Fitting an antibody to an acidic helix-turn-helix surface

How does an antibody grip a surface crowded with negative charge? This site on a sigma factor-like helix-turn-helix DNA-binding protein, from an unclassified Mycoplasma, set aspartates and glutamates among a few hydrophobic residues and arginines. Burying a carboxylate strips away its water, so a binder has to offer replacement partners while still fitting closely.

The target sequence: MKKNPLNEREKWLVYYDRYEHFLTQAQKQTFHLYYLEDLTLQEVADVLATTRQAVSDTLKKARQKLSSVAAKLRG

The starting antibody Fv: VH: QVQLVQSGAEVKKPGSSVKVSCKASGYTFSLNPAHWVRQAPGQGLEWMGWIIAINGRTQYNEKFKGRVTITADKSTSTAYMELSSLRSEDTAVYYCARFGGRRGYWGQGTTVTVSS VL: DIQMTQSPSSLSASVGDRVTITCKASQNVDSDLAWYQQKPGKAPKSLISSATSLDSGVPSRFSGSGSGTDFTLTISSLQPEDFATYFCQQDYSSPTTFGQGTKVEIK

Modelled complex:
């Protein structure tokens, strides 16, 4: 049996499906628009009435949190 | 699957207005900007503006700001573009689009012909 | 606004040729660059997103490269069905903007 490794986007979606409850509301909202709704960074910024940089920063924090939780729970 | 279905072709006289509709399906319409882009015969693509239906925010290309109005109806997942004070140079195919980060989707286009 | 400039404006090539189309942004767009194919009388069709990601159902002879300001669409072996106009689009900064298009004529 052969499994393809998850690409980076798929990894984040798997982590989000499992661990989103550890994210702040702002982090969930931003992550959802970018990864689930598949908006560009600028489009997310437009929806949230903020800047591209603020969106990028929030996504970085969300991904860091998901990675940290995933590492701890895998042991 | 994502679909954008536009209203039919229009023939208009100079000075009048046209309103084109774009019904979306297969994605969360209210959260995704709905864009309008036109293309005159033999020319490139010209962005006109967008609307975000959940909050009603719009941005317009300054070239059209005084003449274009973009609206949306969340309950029917339909975006509208109205262009007023039509001129012969407004003869073009008008597209609605959802661009997104991984794939852009376009309506089939609506031909608007402005002639006397 | 970010200006997108394509080269060449048009080209003629034979079936089997490698075709290269470039797109230059007036300022950094990271990898927020898409390529579209448009045939006469049809809406643009998505080919490549995020500068390099081939869209589903697009033949593997199409590829994209670049980041920042300089981007390239390559057709490794031109086929008769590739007669079309090709557009790049940046969505890094609002408003989104398009290249002027490159018309590819076969023979």
């Amino acid at each position: 049996m052969k499994k393809n490794p998850l690409n980076e986007r798929e990894k984040w979606l798997v982590y989000y499906d499992r661990y989103e409850h550890f994210l702040t509301q702002a982090q969930k909202q931003t992550f959802h628009l970018y990864y689930l709704e598949d908006l560009t960074l600028q489009e997310v910024a437009d929806v949230l009435a903020t800047t591209r940089q603020a969106v990028s920063d929030t996504l970085k924090k969300a991904r860091q949190k998901l990675s940290s939780v995933a590492a701890k729970l895998r042991g | 699957q994502v679909q954008l279905v536009q209203s039919g072709a229009e023939v208009k006289k100079p000075g009048s207005s046209v309103k084109v509709s774009c019904k979306a399906s297969g994605y969360t319409f209210s959260l995704n900007p709905a864009h309008w882009v036109r293309q005159a015969p033999g020319q490139g693509l010209e962005w006109m503006g967008w609307i975000i239906a959940i909050n009603g925010r719009t941005q317009y290309n300054e070239k059209f700001k005084g003449r274009v109005t973009i609206t949306a109806d969340k309950s029917t997942s339909t975006a509208y573009m109205e262009l007023s004070s039509l001129r012969s140079e407004d003869t073009a195919v008008y597209y609605c689009a959802r661009f997104g980060g991984r794939r852009g989707y376009w309506g089939q286009g609506t031909t608007v012909t402005v002639s006397s | 606004d970010i200006q997108m400039t394509q080269s060449p404006s048009s080209l003629s090539a034979s079936v089997g040729d490698r075709v290269t189309i470039t797109c230059k942004a007036s300022q950094n767009v990271d990898s927020d660059l898409a390529w579209y194919q448009q045939k006469p009388g049809k809406a643009p069709k998505s080919l490549i997103s995020s500068a390099t990601s081939l869209d589903s159902g697009v033949p593997s002879r199409f590829s994209g490269s670049g980041s920042g300001t300089d981007f390239t669409l390559t057709i490794s072996s031109l086929q008769p069905e590739d007669f079309a106009t090709y557009f790049c689009q940046q969505d890094y900064s609002s408003p989104t903007t398009f290249g002027q298009g490159t018309k590819v004529e076969i023979k």

Residues are numbered sequentially along each chain, without an antibody numbering scheme. Every structure and outcome here came from a computational model, and none was measured in a lab. A script chose the mutations, and each candidate was built from and compared with the best design up to that point, called the working design.

1. The first candidate combined heavy W50Y and R57T in CDR-H2. W50 had rested against target D46, while R57 hydrogen-bonded to the D46 backbone and touched target A49. The pair was predicted to diminish binding. The model could not place this antibody reliably, leaving its new contacts unknown. A smaller ring and a shorter, uncharged side chain may have covered D46 less well.

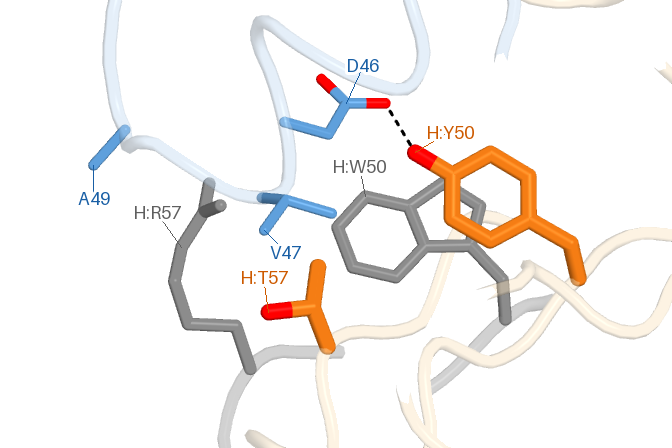
Heavy W50Y and R57T near target D46, V47 and A49, with old side chains in gray, new ones in orange and target residues in blue. Each close-up shows one of several predicted models, with close polar atoms joined by dashes; the text follows the consensus of the predictions, so the two can differ.

2. Heavy F99S came with light Y92Q. F99 had only grazed target E43, whereas Y92 lay against target R52 and hydrogen-bonded to it through its own backbone. Predicted binding diminished, and no dependable arrangement of the complex emerged. Aromatic rings make good surfaces for an arginine and can also brace a loop, so losing either ring could have mattered.

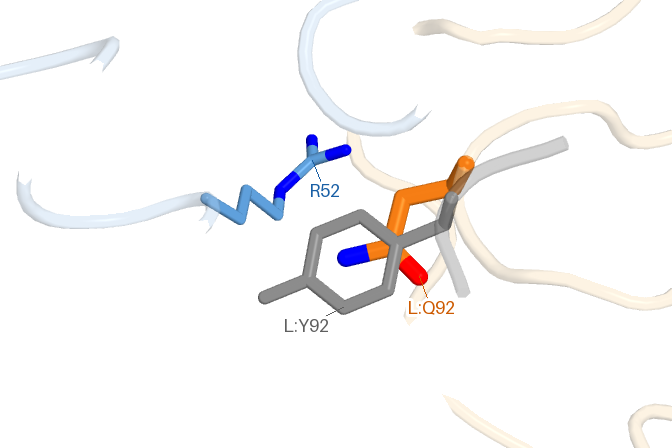
Light Y92Q beside target R52.

3. Heavy G100D, made alone, replaced a CDR-H3 glycine whose backbone hydrogen-bonded to target E43. It was predicted to diminish binding sharply. The resulting structure was too uncertain to read, but a carboxylate near target E37, D38 and E43 would probably be repelled, and there may have been little room for a side chain.

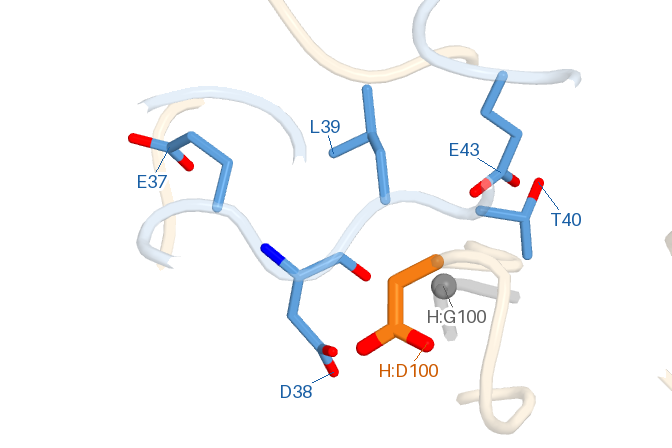
Heavy G100D laid onto the earlier design's pose, with target E37, D38, L39, T40 and E43.

4. Next came heavy G101Q and light P95A. G101 had made a backbone-to-backbone hydrogen bond with target D38, and P95 had no lasting target contact. Together they were predicted to boost binding greatly, and this became the working design. Q101 kept the backbone bond, nestled against target Y34, D38, L39 and T40, and hydrogen-bonded to the backbones of Y34 and L39. Light S94 gained a hydrogen bond to target Q42, while the backbone bonds from heavy G100 to target E43 and heavy R102 to target D38 dropped out, as did the salt bridge from light D30 to target R52. Glutamine plausibly filled unused space with a polar tip suited to exposed backbone. A95 stayed off the target, though it may have helped by reshaping CDR-L3.

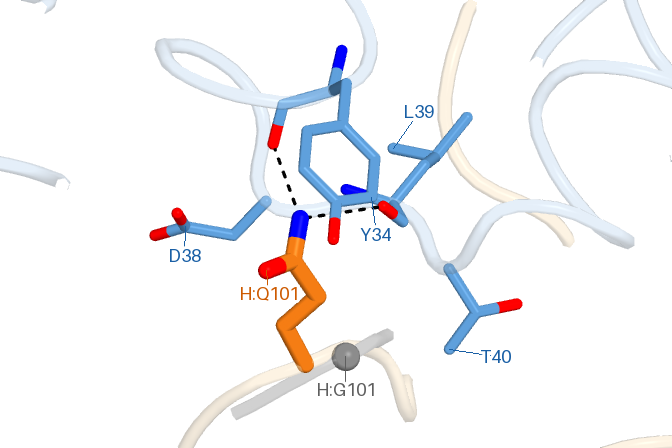
Heavy G101Q among target Y34, D38, L39 and T40.

5. Heavy Q101L was paired with light S56L. Q101 had been bonded into the target stretch from Y34 to T40, while S56 made no regular contact. This candidate was predicted to diminish binding. L101 still touched target Y34 and D38 and kept the main-chain bond, but lost its hold on L39 and T40 and the hydrogen bond to Y34. With light L56 also off the target, the missing amide was the likelier cause.

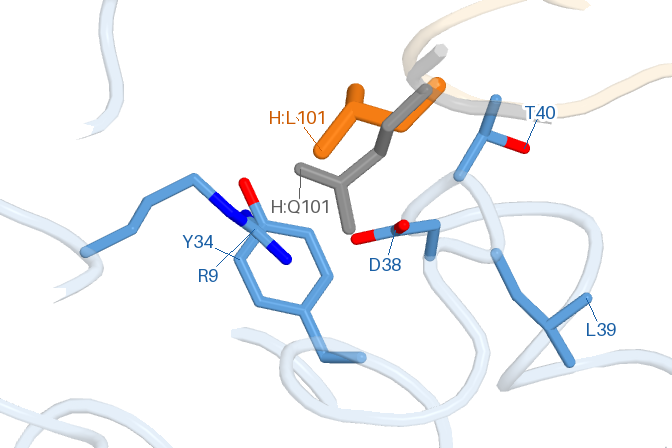
Heavy Q101L with target R9, Y34, D38, L39 and T40.

6. This candidate carried heavy H35Y and light L33F. H35 had scarcely reached target E43, and light L33 had no steady contact. The prediction was a boost in binding, so both mutations joined the working design. Y35 hydrogen-bonded to target E43, although heavy Q101 slipped off target T40. The longer tyrosine probably brought a donor within reach of the carboxylate. Light F33 remained away from the target, and any indirect contribution could not be separated.

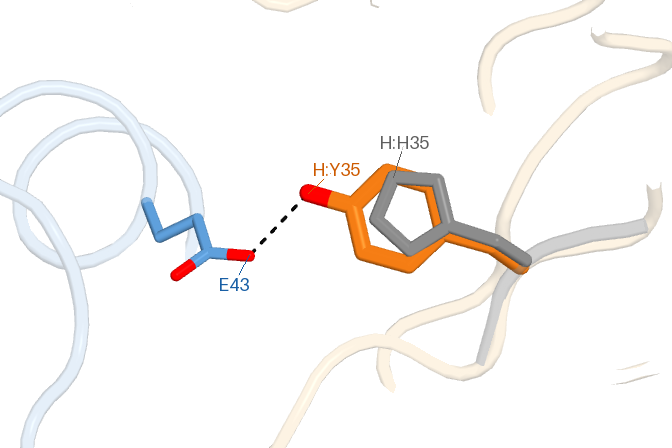
Heavy H35Y beside target E43.

7. Heavy Y35N and N55L changed the residues that hydrogen-bonded to target E43 and to the backbone of target V47, respectively. The combination was predicted to diminish binding greatly. N35 had no steady contact, L55 merely leaned on V47, and the antibody shifted on the target. Asparagine was likely too short at 35, and a leucine side chain cannot hydrogen-bond, so anchors in separate loops went at once.

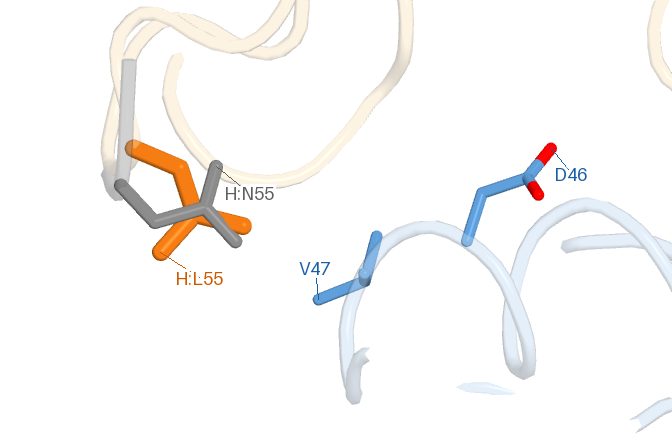
Heavy N55L near target D46 and V47.

8. Heavy P33N replaced a CDR-H1 proline seated against target L39 and E43. On its own, it was predicted to diminish binding steeply. N33 only brushed target E43 and D46, and heavy Q101 regaining target T40 did not compensate. Proline's compact nonpolar ring probably suited this spot, and its rigidity may have held the loop in shape.

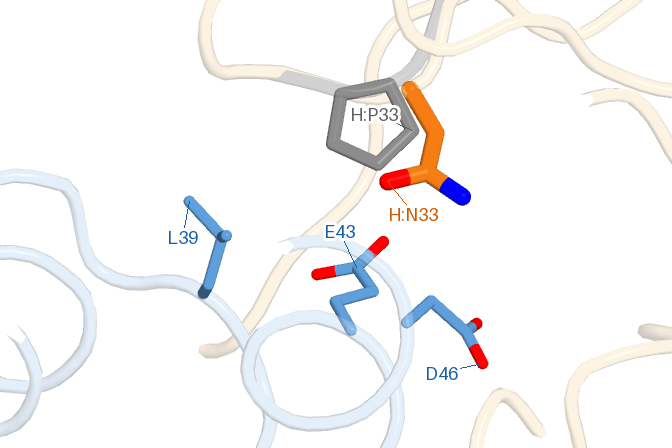
Heavy P33N with target L39, E43 and D46.

9. Heavy T28D was tried with light Y92W. T28 had hydrogen-bonded to target E37, and Y92 lay along target R52. Predicted binding stayed about level, and neither mutation was kept. D28 traded the hydrogen bond for a like charge near E37, while W92 preserved both the packing and the backbone bond to R52. Either both changes were tolerated, or a gain at one offset a loss at the other.

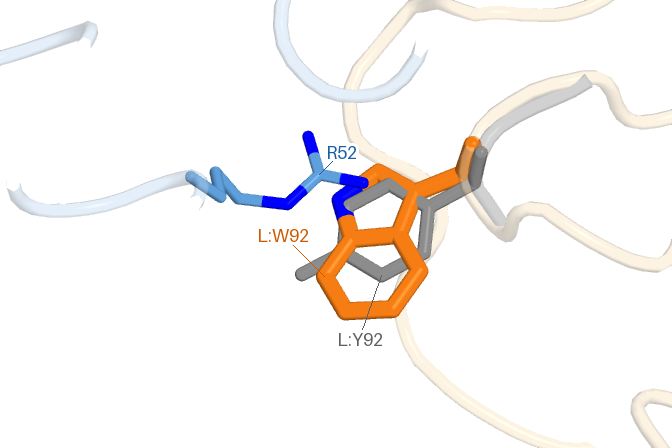
Light Y92W beside target R52.

10. Light D91K reversed the charge of a CDR-L3 aspartate that sat close to target E43. This single mutation was predicted to boost binding and was carried forward. K91 only skimmed target T40 and formed no salt bridge. However, heavy G100 and R102 recovered their backbone bonds to target E43 and D38, and heavy Q101 again met target T40. Relieving the repulsion probably let CDR-H3 settle against the acidic surface.

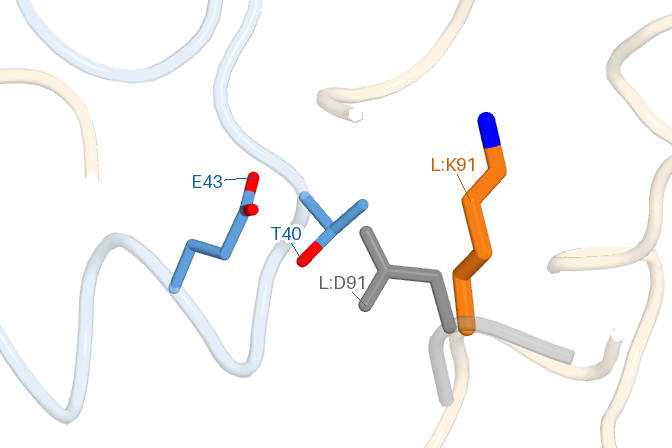
Light D91K near target T40 and E43.

11. Heavy Y35H and Q101G restored the starting residues at both positions. Y35 had bonded to target E43, and Q101 had spanned target Y34, D38, L39 and T40. The reversal was predicted to diminish binding. H35 hardly met E43, and G101 retained only its backbone bond to D38. This supported the value of the longer polar side chains as a pair, without revealing each one's share.

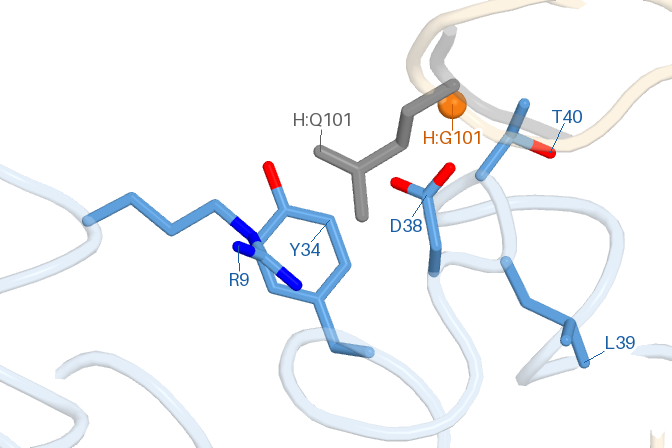
Heavy Q101G with target R9, Y34, D38, L39 and T40.

12. Heavy R98S shortened an arginine that hydrogen-bonded to the backbone of target E37. Binding was predicted to be essentially unchanged, and the working design kept R98. S98 made no lasting contact, and heavy G100 lost its bond to target E43. Meanwhile heavy R103 formed a salt bridge with target D38, and heavy Q101 added a hydrogen bond to target Y34. The loop seemed able to compensate.

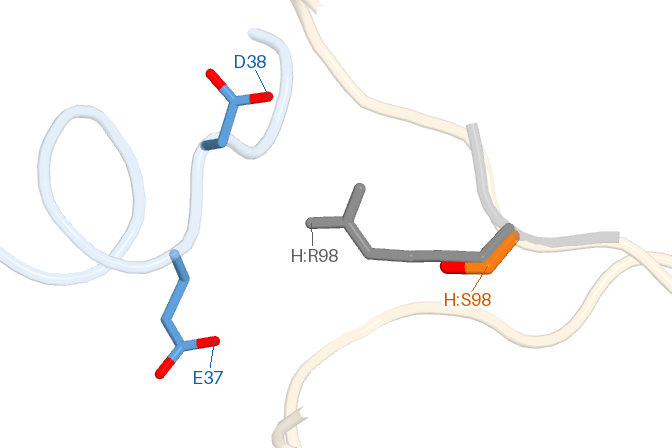
Heavy R98S near target E37 and D38.

13. Heavy R57M and G100Y were made together. R57 had hydrogen-bonded to the backbone of target D46, and G100 had used its own backbone to bond to target E43. Predicted binding diminished. M57 rested on D46 and Y100 on target E37 and D38, with both hydrogen bonds gone. Heavy R98 swapped the target E37 backbone for a salt bridge with E43, while heavy L31 and P33 lost touch with target E37 and L39, respectively. The bulky tyrosine may have crowded its neighbors, though the loss of arginine could also have contributed.

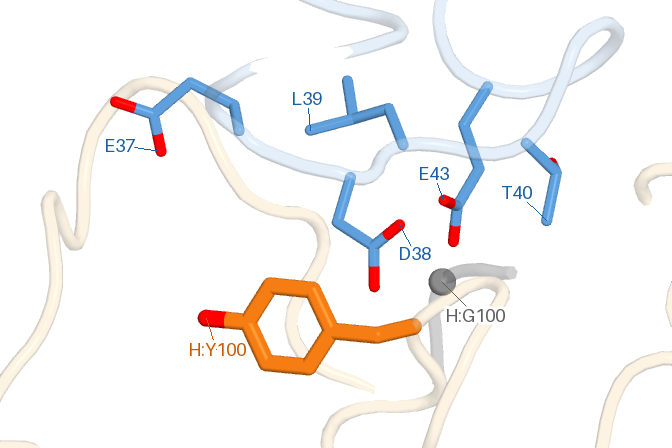
Heavy G100Y among target E37, D38, L39, T40 and E43.

14. Light S94N altered a serine that by then hydrogen-bonded to target Q42 and D46. It made little difference to predicted binding and was not adopted. N94 lay against Q42 without those bonds, suggesting that they were worth little, perhaps because water could replace them.

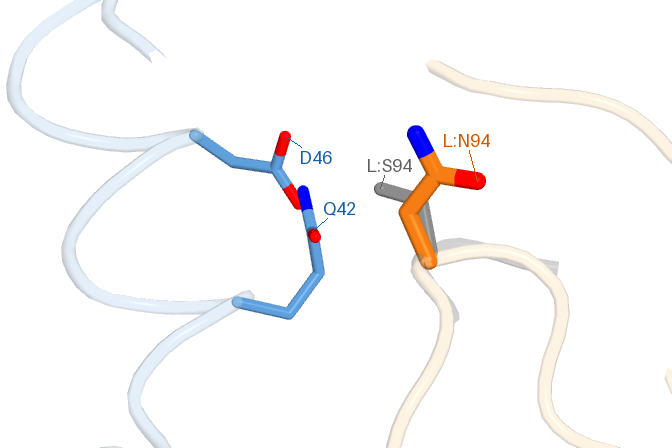
Light S94N near target Q42 and D46.

15. Heavy Y35A accompanied light D32S. Y35 had hydrogen-bonded to target E43, and D32 had formed a salt bridge with target R52. These mutations were predicted to diminish binding. A35 no longer reached the target and S32 made only glancing contact with R52, although heavy Q101 gained a hydrogen bond to target Y34. Either charged target residue losing its partner could explain the decline.

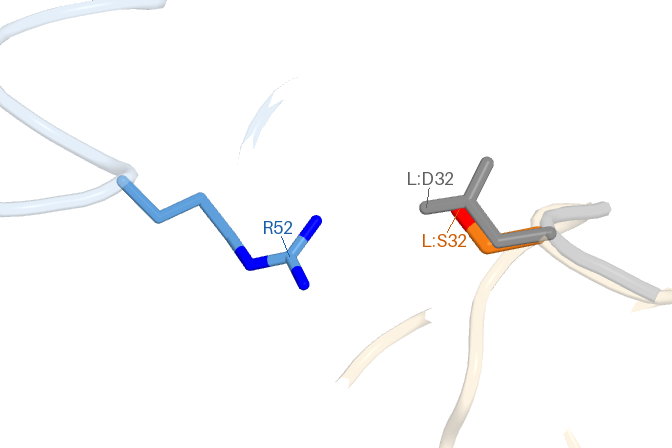
Light D32S beside target R52.

16. Heavy N55I and Q101V replaced amides that had hydrogen-bonded to the target backbone, N55 at V47 and Q101 at Y34 and L39. The model predicted diminished binding. I55 touched V47, and V101 touched target Y34, D38 and T40 while keeping the main-chain bond to D38. The side-chain hydrogen bonds vanished, as did the bond from heavy G100 to target E43. Nonpolar contact again appeared a poor substitute for polar pairing.

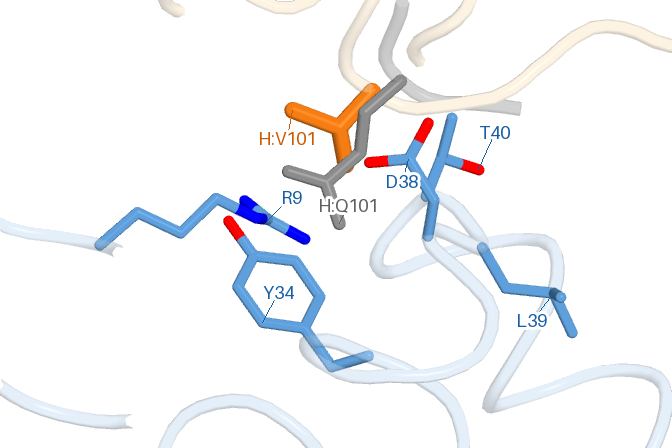
Heavy Q101V with target R9, Y34, D38, L39 and T40.

17. Heavy P33Y put an aromatic side chain where proline had sat against target L39 and E43. It was predicted to diminish binding substantially. Y33 hydrogen-bonded to target D46 and the E43 backbone and pressed against E43 and V47, and heavy Q101 added a bond to target Y34. Yet heavy L31 left target L33, heavy N55 lost the target V47 backbone, and heavy G100 lost target E43. As with asparagine, giving up proline's shape probably cost more than the new contacts returned.

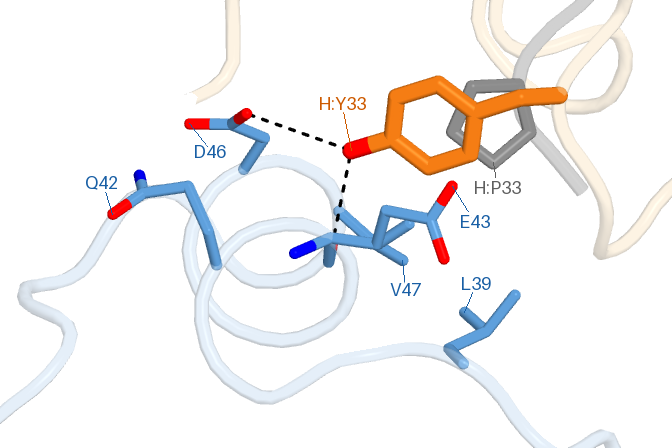
Heavy P33Y among target L39, Q42, E43, D46 and V47.

The best design overall was candidate 10, carrying heavy H35Y and G101Q and light L33F, D91K and P95A. Its interface was modelled with confidence, and it was predicted to boost binding greatly over the start.

Its sequence: VH: QVQLVQSGAEVKKPGSSVKVSCKASGYTFSLNPAYWVRQAPGQGLEWMGWIIAINGRTQYNEKFKGRVTITADKSTSTAYMELSSLRSEDTAVYYCARFGQRRGYWGQGTTVTVSS VL: DIQMTQSPSSLSASVGDRVTITCKASQNVDSDFAWYQQKPGKAPKSLISSATSLDSGVPSRFSGSGSGTDFTLTISSLQPEDFATYFCQQKYSSATTFGQGTKVEIK

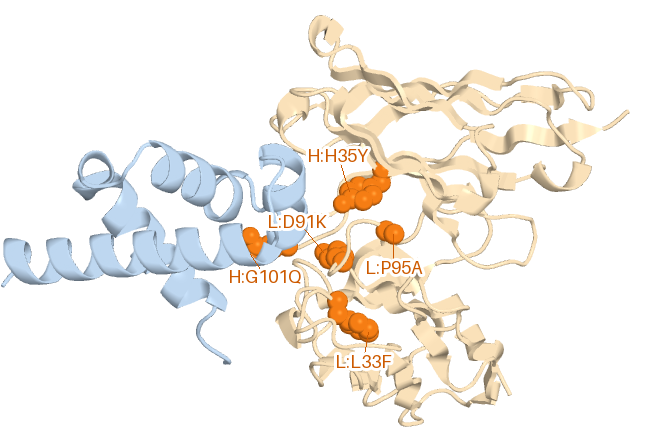
The whole final complex, with the target in pale blue, the binder in pale orange and side chains that differ from the start as orange spheres.

For this target, the predictions favored polar side chains long enough to reach their partners: glutamine at heavy 101 for the backbone of target Y34 and L39, and tyrosine at heavy 35 for target E43. Around target D46 and V47, they favored keeping heavy W50, N55 and R57. Target R52 was served by light D30 and D32 and an aromatic ring at light 92. Wherever these positions were mutated, a second mutation came along, so their individual weights remained uncertain.

Single mutations gave the firmest advice. The predictions favored proline at heavy 33, glycine over aspartate at heavy 100, and lysine over aspartate at light 91, while heavy 98 and light 94 each tolerated a substitution. They argued against placing acids near target E43, swapping backbone-binding amides for hydrophobic side chains, and adding bulk that wins local contacts at the expense of neighboring ones.